# Fitting a nanobody to a loop and helix of a ubiquitin-like domain

The site on this ubiquitin-like domain-containing protein from Gemmatimonadaceae posed a mixed chemical problem. An extended loop presented hydrophobic side chains among exposed backbone groups, beside a helix with charged residues near both ends. A binder had to cover the nonpolar surface while satisfying the polar groups it took away from water.

Target sequence: MSGFPNTLRVRPGILSVTPNGAPAVWTLRVQAADAWDAVRVECTPDTTVRAMKQAAMADLLPDIEHHEQYLVKLRGAEIFNEALTLQQAGALNASTLFLTSRRRRPVR

Starting nanobody, a VHH of 116 residues: QLQLVESGGGLVQAGGSMRLSCAASGTSILFYAGWHRQAPGKQRELVAKIVLEDPSYDDSVKGRFTISRDNTKNTVYLQMNSLKVEDTAVYYCAARAIGRNSKEYWGQGTQVTVSS

Co-folded model of the target and the binder:
């Protein structure tokens, strides 16, 4: 009767990618299922998906050199055009975004 | 501590070009960097920012200004083309290093004066 582990760690602190006092500040949660880890990211609606992805991967997945090995999902769907702003991609303040490996091989 | 030193300002004729530099001290990799400006009697405003390698601009400078970075020199640049008298201001560099809870640091400012 083991329970499933369901704890996904949210790292303490915040990863800010916007200047202090920027208008329309958002805080997103970015999860990397492979690392069982998440980070809060402070940004704006005009921050691009690519910039958010790079910032979050530098923190959550620092050993991954080739960022194209990971995709970004929002509400279960991949964001194919990572040059879109977060707002254009359909994110909102407090949205959760997922970093998911394209590879199917086990992580060692 | 992160220290930022701006350079490259001065006097330029309208229609001219100028490049500002913002050198960051130490070996910290800049996560975010931005250029702000403050004209006499006006509030400081963000002109351009770059998050890692992804730039964005205020509408008033789009197509004229380009922000870029050189990670080997830990330096951020603002290339300003087609300068207008309205671009006259003190330009400040602001940046954060990579890391959670990092602080935003500011340079001392560099004067840009555009004469007609």
């Amino acid at each position: 009767m083991s329970g499933f582990p369901n704890t996904l760690r949210v790292r303490p602190g915040i990863l800010s990618v916007t200047p202090n006092g920027a208008p329309a500040v958002w805080t997103l949660r970015v999860q990397a299922a492979d690392a069982w880890d998440a980070v809060r990211v402070e940004c704006t609606p005009d921050t691009t998906v690519r910039a958010m992805k790079q910032a979050a991967m530098a923190d959550l997945l620092p050993d991954i050199e080739h960022h194209e090995q990971y995709l970004v999902k929002l509400r279960g769907a991949e964001i194919f055009n990572e040059a879109l702003t977060l707002q254009q991609a359909g994110a909102l303040n407090a949205s959760t975004l997922f970093l998911t490996s394209r590879r199917r091989r086990p992580v060692r | 501590q992160l220290q930022l030193v701006e350079s490259g300002g001065g006097l330029v004729q309208a229609g001219g070009s100028m490049r500002l530099s913002c050198a960051a001290s130490g070996t910290s990799i800049l996560f975010y960097a931005g250029w702000h400006r403050q004209a006499p009697g006006k509030q400081r405003e963000l002109v351009a920012k770059i998050v890692l390698e992804d730039p964005s601009y205020d509408d008033s400078v789009k197509g004229r200004f380009t922000i870029s970075r050189d990670n080997t020199k830990n330096t951020v640049y603002l290339q300003m083309n087609s300068l207008k008298v309205e671009d006259t201001a003190v330009y400040y560099c602001a940046a954060r290093a990579i890391g959670r809870n990092s602080k935003e640091y500011w340079g001392q400012g560099t004067q840009v004066t555009v004469s007609s």

All structures and binding changes here were computed from predicted interfaces, and none was measured. Each step compared a variant with the baseline, the best design up to that point. Numbering is sequential along each chain and follows no antibody scheme.

## Step 1: G99D

Gly99, in the binder's CDR3, only grazed the target's Ile14 and Leu15. The modeled complex suggested that G99D greatly loosened binding relative to the baseline. No reliable pose emerged, so the cause was uncertain, though a carboxylate may have been unwelcome beside those hydrophobic residues.

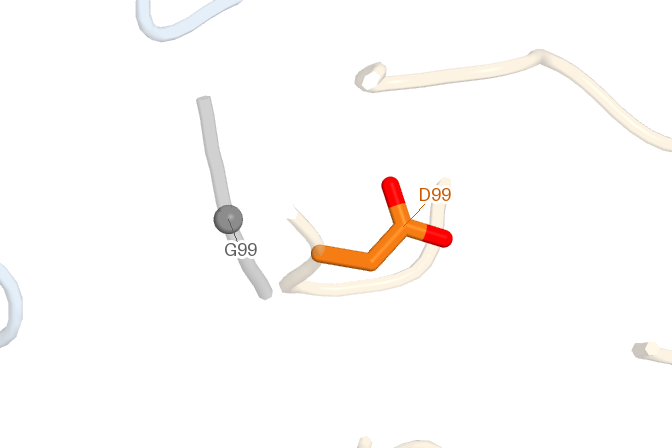
G99D overlaid on the earlier pose, with the old residue gray and the new one orange; target residues, blue in close-ups, are too distant to appear here. These views use one predicted model apiece and draw its polar contacts as dashes; the description keeps to bonds found in a majority of the models.

## Step 2: R100W

Arg100 in CDR3 lay against the target's Arg11, Gly13, Ile14, Leu15 and Val39, hydrogen-bonded to the Pro12 backbone and formed a salt bridge with Asp59. Carrying R100W, the nanobody was predicted to bind far more weakly. It could not be placed with confidence. Tryptophan removed a like charge near the target's Arg11, but presumably could not replace arginine's polar bonds.

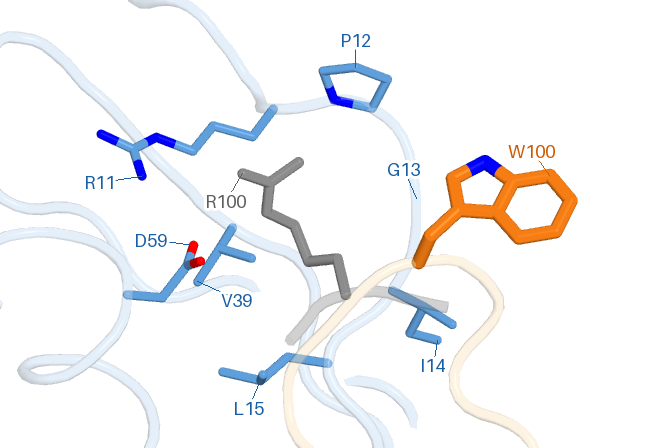
R100W overlaid on the earlier pose, with target residues including Arg11, Pro12 and Asp59.

## Step 3: L52Q

Leu52 in CDR2 rested against Gln54 of the target helix. In the L52Q variant, predicted recognition of the target was much poorer. There was no trustworthy pose to inspect, but an amide may have been costly to bury where leucine had offered only hydrocarbon.

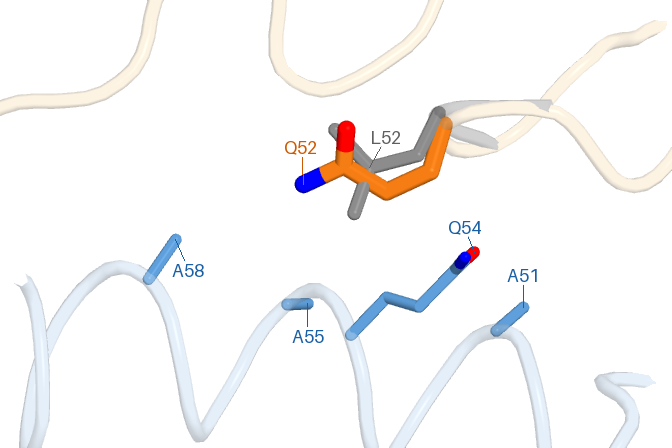
L52Q overlaid on the earlier pose, beside the target's Ala51, Gln54, Ala55 and Ala58.

## Step 4: F31A

Phe31 in CDR1 touched the target's Leu15, Val17 and Ala55, spanning loop and helix. With F31A, computed affinity rose sharply, and this variant became the baseline. Ala31 kept only the contact with the target's Val17. The ring had probably been too bulky for this spot, and removing it may have let the surrounding loops seat better.

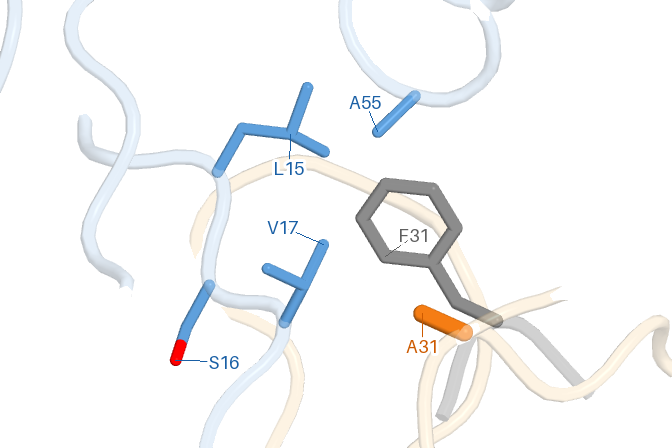
F31A with the target's Leu15, Ser16, Val17 and Ala55.

## Step 5: Y32P

In the new baseline, Tyr32 of CDR1 lay along the target's Val17, Thr18 and Pro19. Y32P was predicted to impair binding severely. Proline touched the same residues, and the binder's Glu104 gained a hydrogen bond to the target's Asn20, so the contacts did not explain the loss. The broad aromatic face may have mattered, or proline may have strained CDR1.

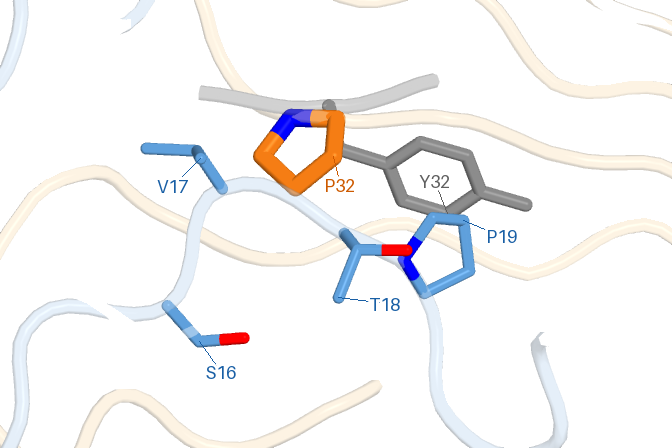
Y32P beside the target loop from Ser16 to Pro19.

## Step 6: R96N

Arg96 in CDR3 hydrogen-bonded to the target's Ser16 and Asn20 and to the backbone of Thr18. Modeling suggested that R96N loosened binding substantially. Asparagine bonded only to the target's Ser16 backbone, while the binder's Ile98 picked up the target's Ala58. The short, neutral side chain apparently could not span the loop as arginine had.

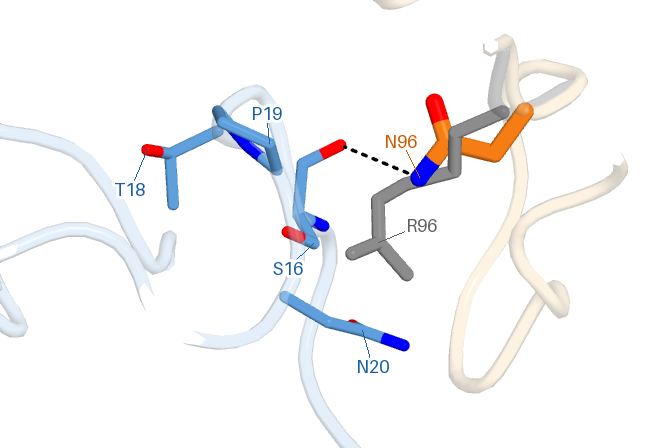
R96N with the target's Ser16, Thr18, Pro19 and Asn20.

## Step 7: D54Q

The binder's Asp54, in CDR2, made a hydrogen bond to the target's Thr48 and a salt bridge to its Arg50. Carrying D54Q, the nanobody was expected to be a weaker binder. Glutamine still bonded to Thr48 and reached its backbone too, and the binder's Ile98 again met the target's Ala58. The salt bridge was gone, however, which likely outweighed those additions.

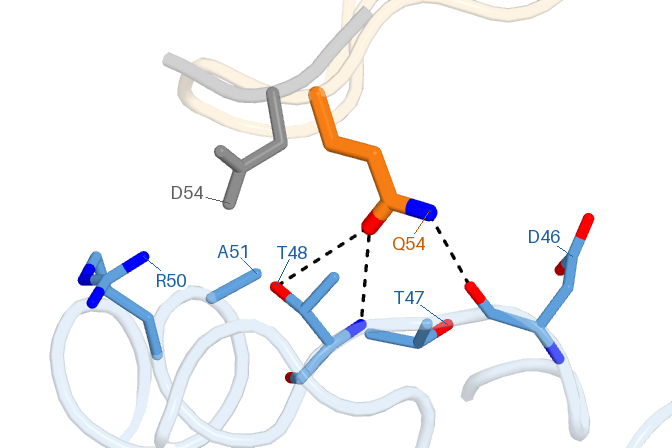
D54Q among target residues including Asp46, Thr48 and Arg50.

## Step 8: Y32H

This edit put a smaller, more polar ring where the binder's Tyr32 covered the target's Val17, Thr18 and Pro19. In the Y32H variant, modeled recognition was poorer. Histidine kept those contacts and added a hydrogen bond to the Thr18 backbone.

Elsewhere, the binder's Lys49 gained the target's Pro19 but lost its salt bridge to Asp46. The binder's Val51 also left the target's Ala51, and its Arg96 lost the bond to the target's Ser16. The local gain seemed to come at the expense of the wider fit.

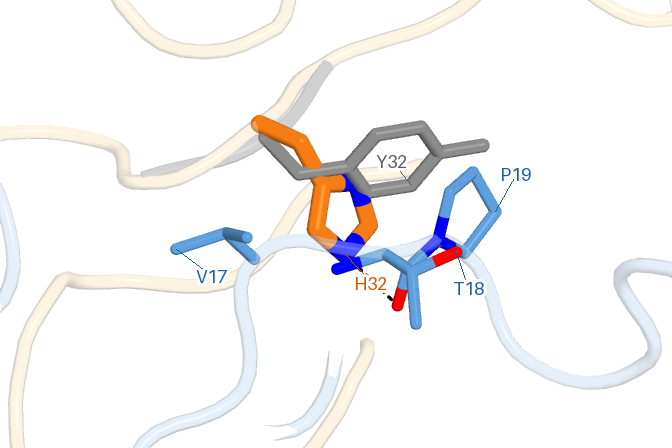
Y32H against the target's Val17, Thr18 and Pro19.

## Step 9: R100Y

The binder's Arg100 still linked the target's Pro12 backbone to Asp59. R100Y impaired predicted binding by a wide margin. Tyrosine preserved much of the packing and hydrogen-bonded to Asp59, but the salt bridge and the Pro12 bond disappeared, as did a bond from the binder's Asn101 to the target's Ile14 backbone. Taken with R100W, this suggested that aromatic bulk was no substitute for the guanidinium group.

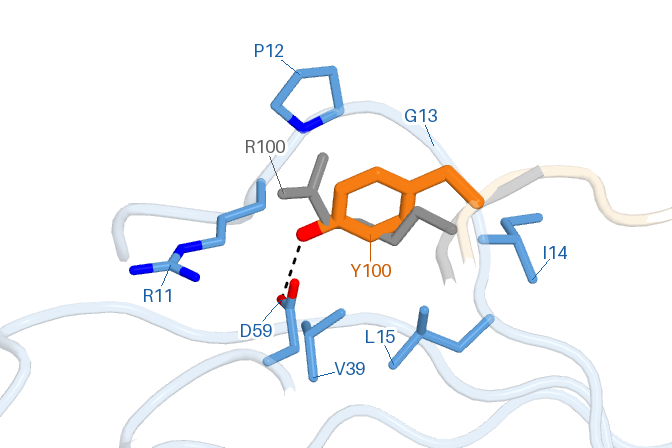
R100Y with target residues including Pro12, Ile14, Val39 and Asp59.

## Step 10: L52P

In this baseline, the binder's Leu52 touched both Ala51 and Gln54 of the target. With L52P, computed affinity was lowered. Proline kept both partners, and the binder's Ile98 gained the target's Ala58, leaving no obvious cause among the contacts. Being nonpolar, proline may have suited the helix better than glutamine had, while lacking leucine's reach and backbone freedom.

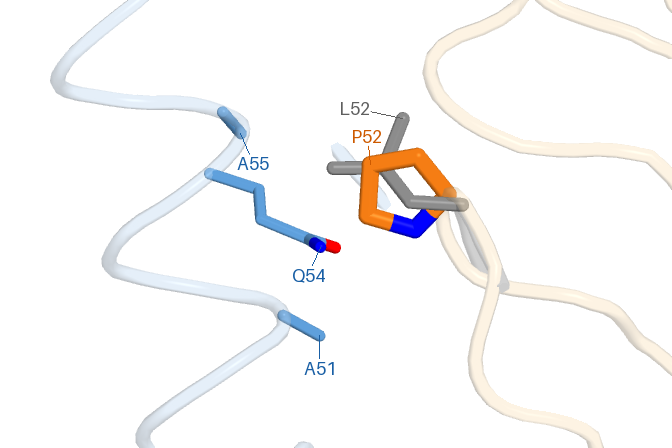
L52P beside the target's Ala51, Gln54 and Ala55.

## Step 11: I98L

Ile98 in CDR3 leaned on Ala55 of the target helix. The modeled complex suggested that I98L tightened binding, and the edit was carried forward alongside F31A. Leucine reached both Ala55 and Ala58, about a helical turn apart. Moving the branch point one carbon outward probably let the same hydrophobic volume lie more fully over these small side chains.

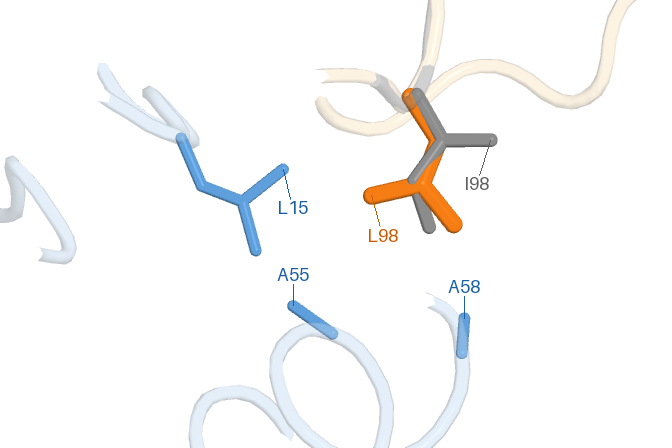
I98L with the target's Leu15, Ala55 and Ala58.

## Step 12: G99K

The binder's Gly99 remained at the fringe of the target's Ile14 and Leu15. Carrying G99K, the nanobody was predicted to bind about as well as the baseline, which was kept. Lysine hardly engaged either residue, although the binder's Leu52 and Leu98 gained contacts with the target's Ala51 and Leu15, respectively. Since a long side chain was tolerated, aspartate's earlier penalty probably reflected its charge or shape more than a need for glycine.

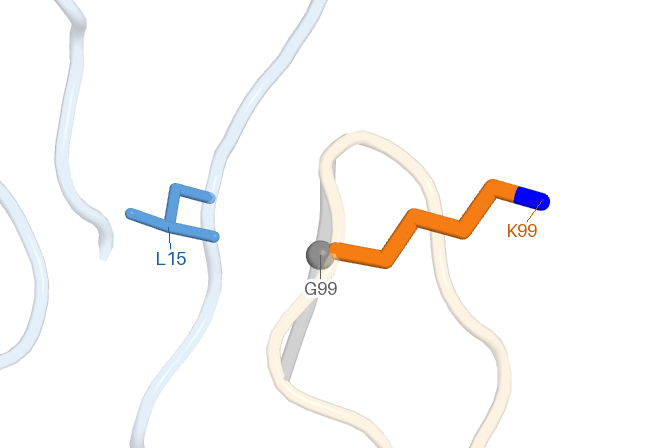
G99K near the target's Leu15.

## Step 13: R96K

The binder's Arg96 tied together the target's Ser16, Thr18 backbone and Asn20. In the R96K variant, predicted recognition was intact but no better, so arginine stayed. Lysine reproduced those hydrogen bonds and added a salt bridge to the target's Glu42. Set beside R96N, this implied that a long, positively charged donor was what counted.

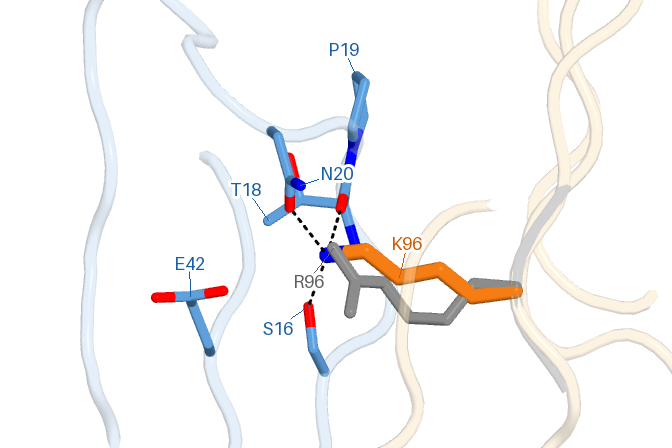
R96K with target residues including Ser16, Thr18, Asn20 and Glu42.

## Step 14: Y32R

Here a flexible cation replaced the binder's Tyr32, whose ring rested on the target's Val17, Thr18 and Pro19. Y32R was expected to impair binding greatly. No dependable pose was found. Together with the proline and histidine variants, it suggested that this stretch preferred a large, uncharged ring.

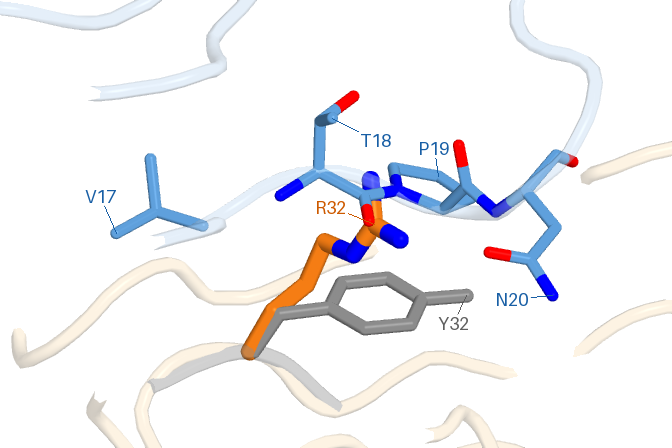
Y32R overlaid on the earlier pose, beside the target loop from Val17 to Asn20.

## Step 15: E104H

Glu104 in CDR3 touched the target's Asn20 and hydrogen-bonded to its backbone. With E104H, computed affinity was neither clearly raised nor lowered, and the baseline stood. Histidine gave up the hydrogen bond but lay against the target's Pro19 as well as Asn20. The extra packing may have compensated, or the bond may have been worth little.

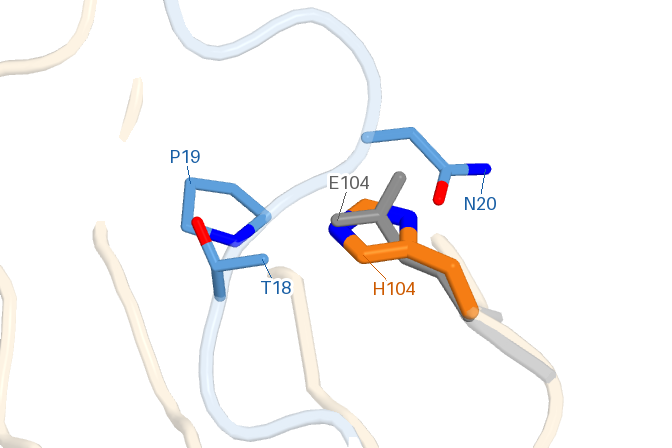
E104H with the target's Thr18, Pro19 and Asn20.

## Step 16: S56L

Ser56 in CDR2 made only glancing contact with the target's Asp46. Modeling suggested that S56L left binding essentially unchanged, and it was not retained. Leucine settled against Asp46, and the binder's Glu104 gained the target's Pro19. Hydrocarbon laid against a carboxylate probably offered little hydrophobic benefit.

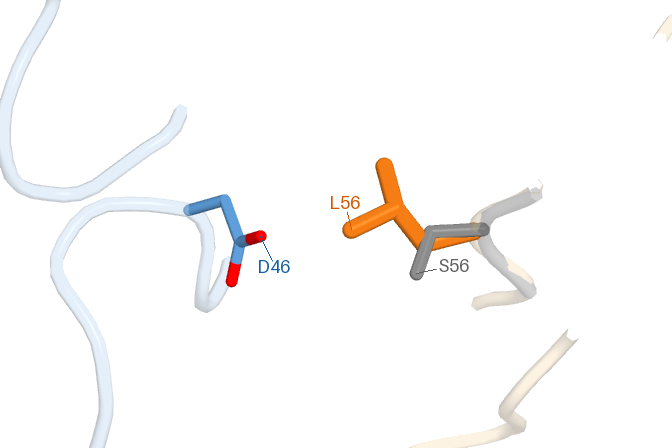
S56L next to the target's Asp46.

## Step 17: A31Q

The binder's Ala31 touched only the target's Val17. Carrying A31Q, the nanobody was predicted to be a much weaker binder. Glutamine kept that contact and bonded to the target's Ser16 backbone, and the binder's Glu104 gained the target's Pro19. However, the binder's Arg96 lost its own bond to Ser16. As with phenylalanine, a larger side chain here seemed to disturb the fit around it.

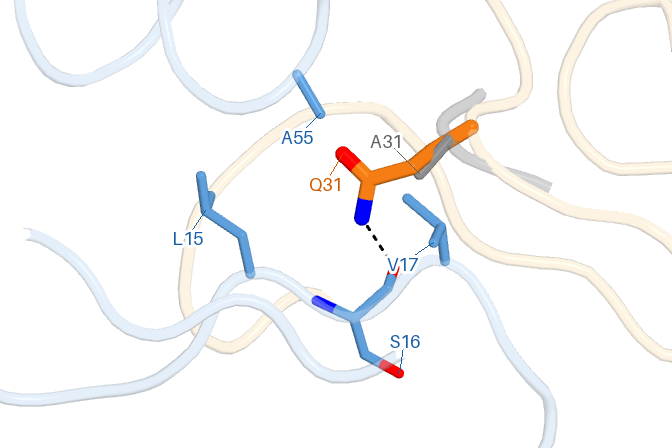
A31Q with the target's Leu15, Ser16, Val17 and Ala55.

## Step 18: S102A

Ser102 in CDR3 just brushed the target's Ser16. S102A made no appreciable difference to predicted binding, and serine was kept. Alanine had no persistent target contact, while the binder's Lys49 and Leu98 picked up the target's Pro19 and Leu15, respectively. The hydroxyl apparently contributed little.

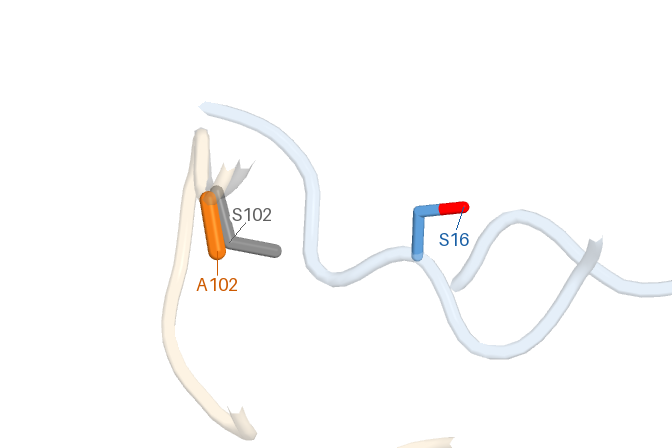
S102A near the target's Ser16.

## The final design: F31A+I98L

The highest-ranked design in the series carried F31A+I98L. Its interface was modeled with confidence, and its predicted binding was far better than that of the start.

Final sequence: QLQLVESGGGLVQAGGSMRLSCAASGTSILAYAGWHRQAPGKQRELVAKIVLEDPSYDDSVKGRFTISRDNTKNTVYLQMNSLKVEDTAVYYCAARALGRNSKEYWGQGTQVTVSS

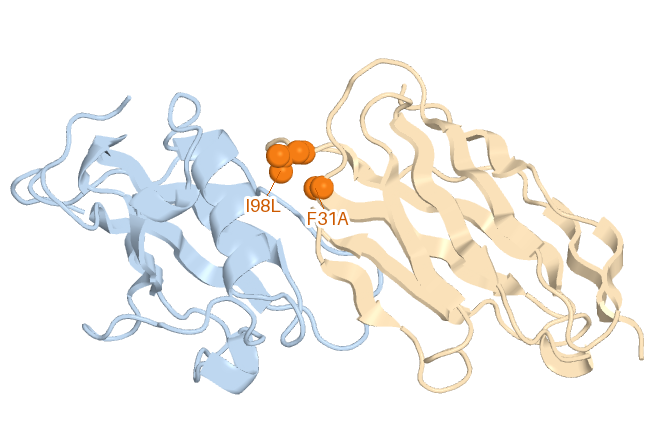
The final complex, with the target pale blue, the binder pale orange and the side chains changed by F31A+I98L shown as orange spheres.

## What this target wants from a binder

The predictions favored two long cations in CDR3. Binder position 100 did best with arginine, which joined the target's Pro12 backbone to Asp59, whereas position 96 accepted arginine or lysine to span the target's Ser16, Thr18 and Asn20. In CDR2, they favored aspartate at 54, opposite the target's Thr48 and Arg50. The binder's Lys49, Val51 and Asn101 also engaged the target in the final model, but were never varied.

For packing, the preferred binder residues were a small alanine at 31 against the target's Val17, tyrosine at 32 along the same loop, and leucines at 52 and 98 against the helix. Binder positions 56, 102 and 104 each tolerated the one substitution tried, and position 99 tolerated lysine.

The models argued against bulk at binder position 31, replacing tyrosine at 32, glutamine or proline at 52, losing the charge at 54, a short neutral residue at 96, aspartate at 99 and aromatics at 100. Extra contacts alone were a poor guide: predicted binding improved where a nonpolar side chain changed size or shape and the main polar bonds stayed in place.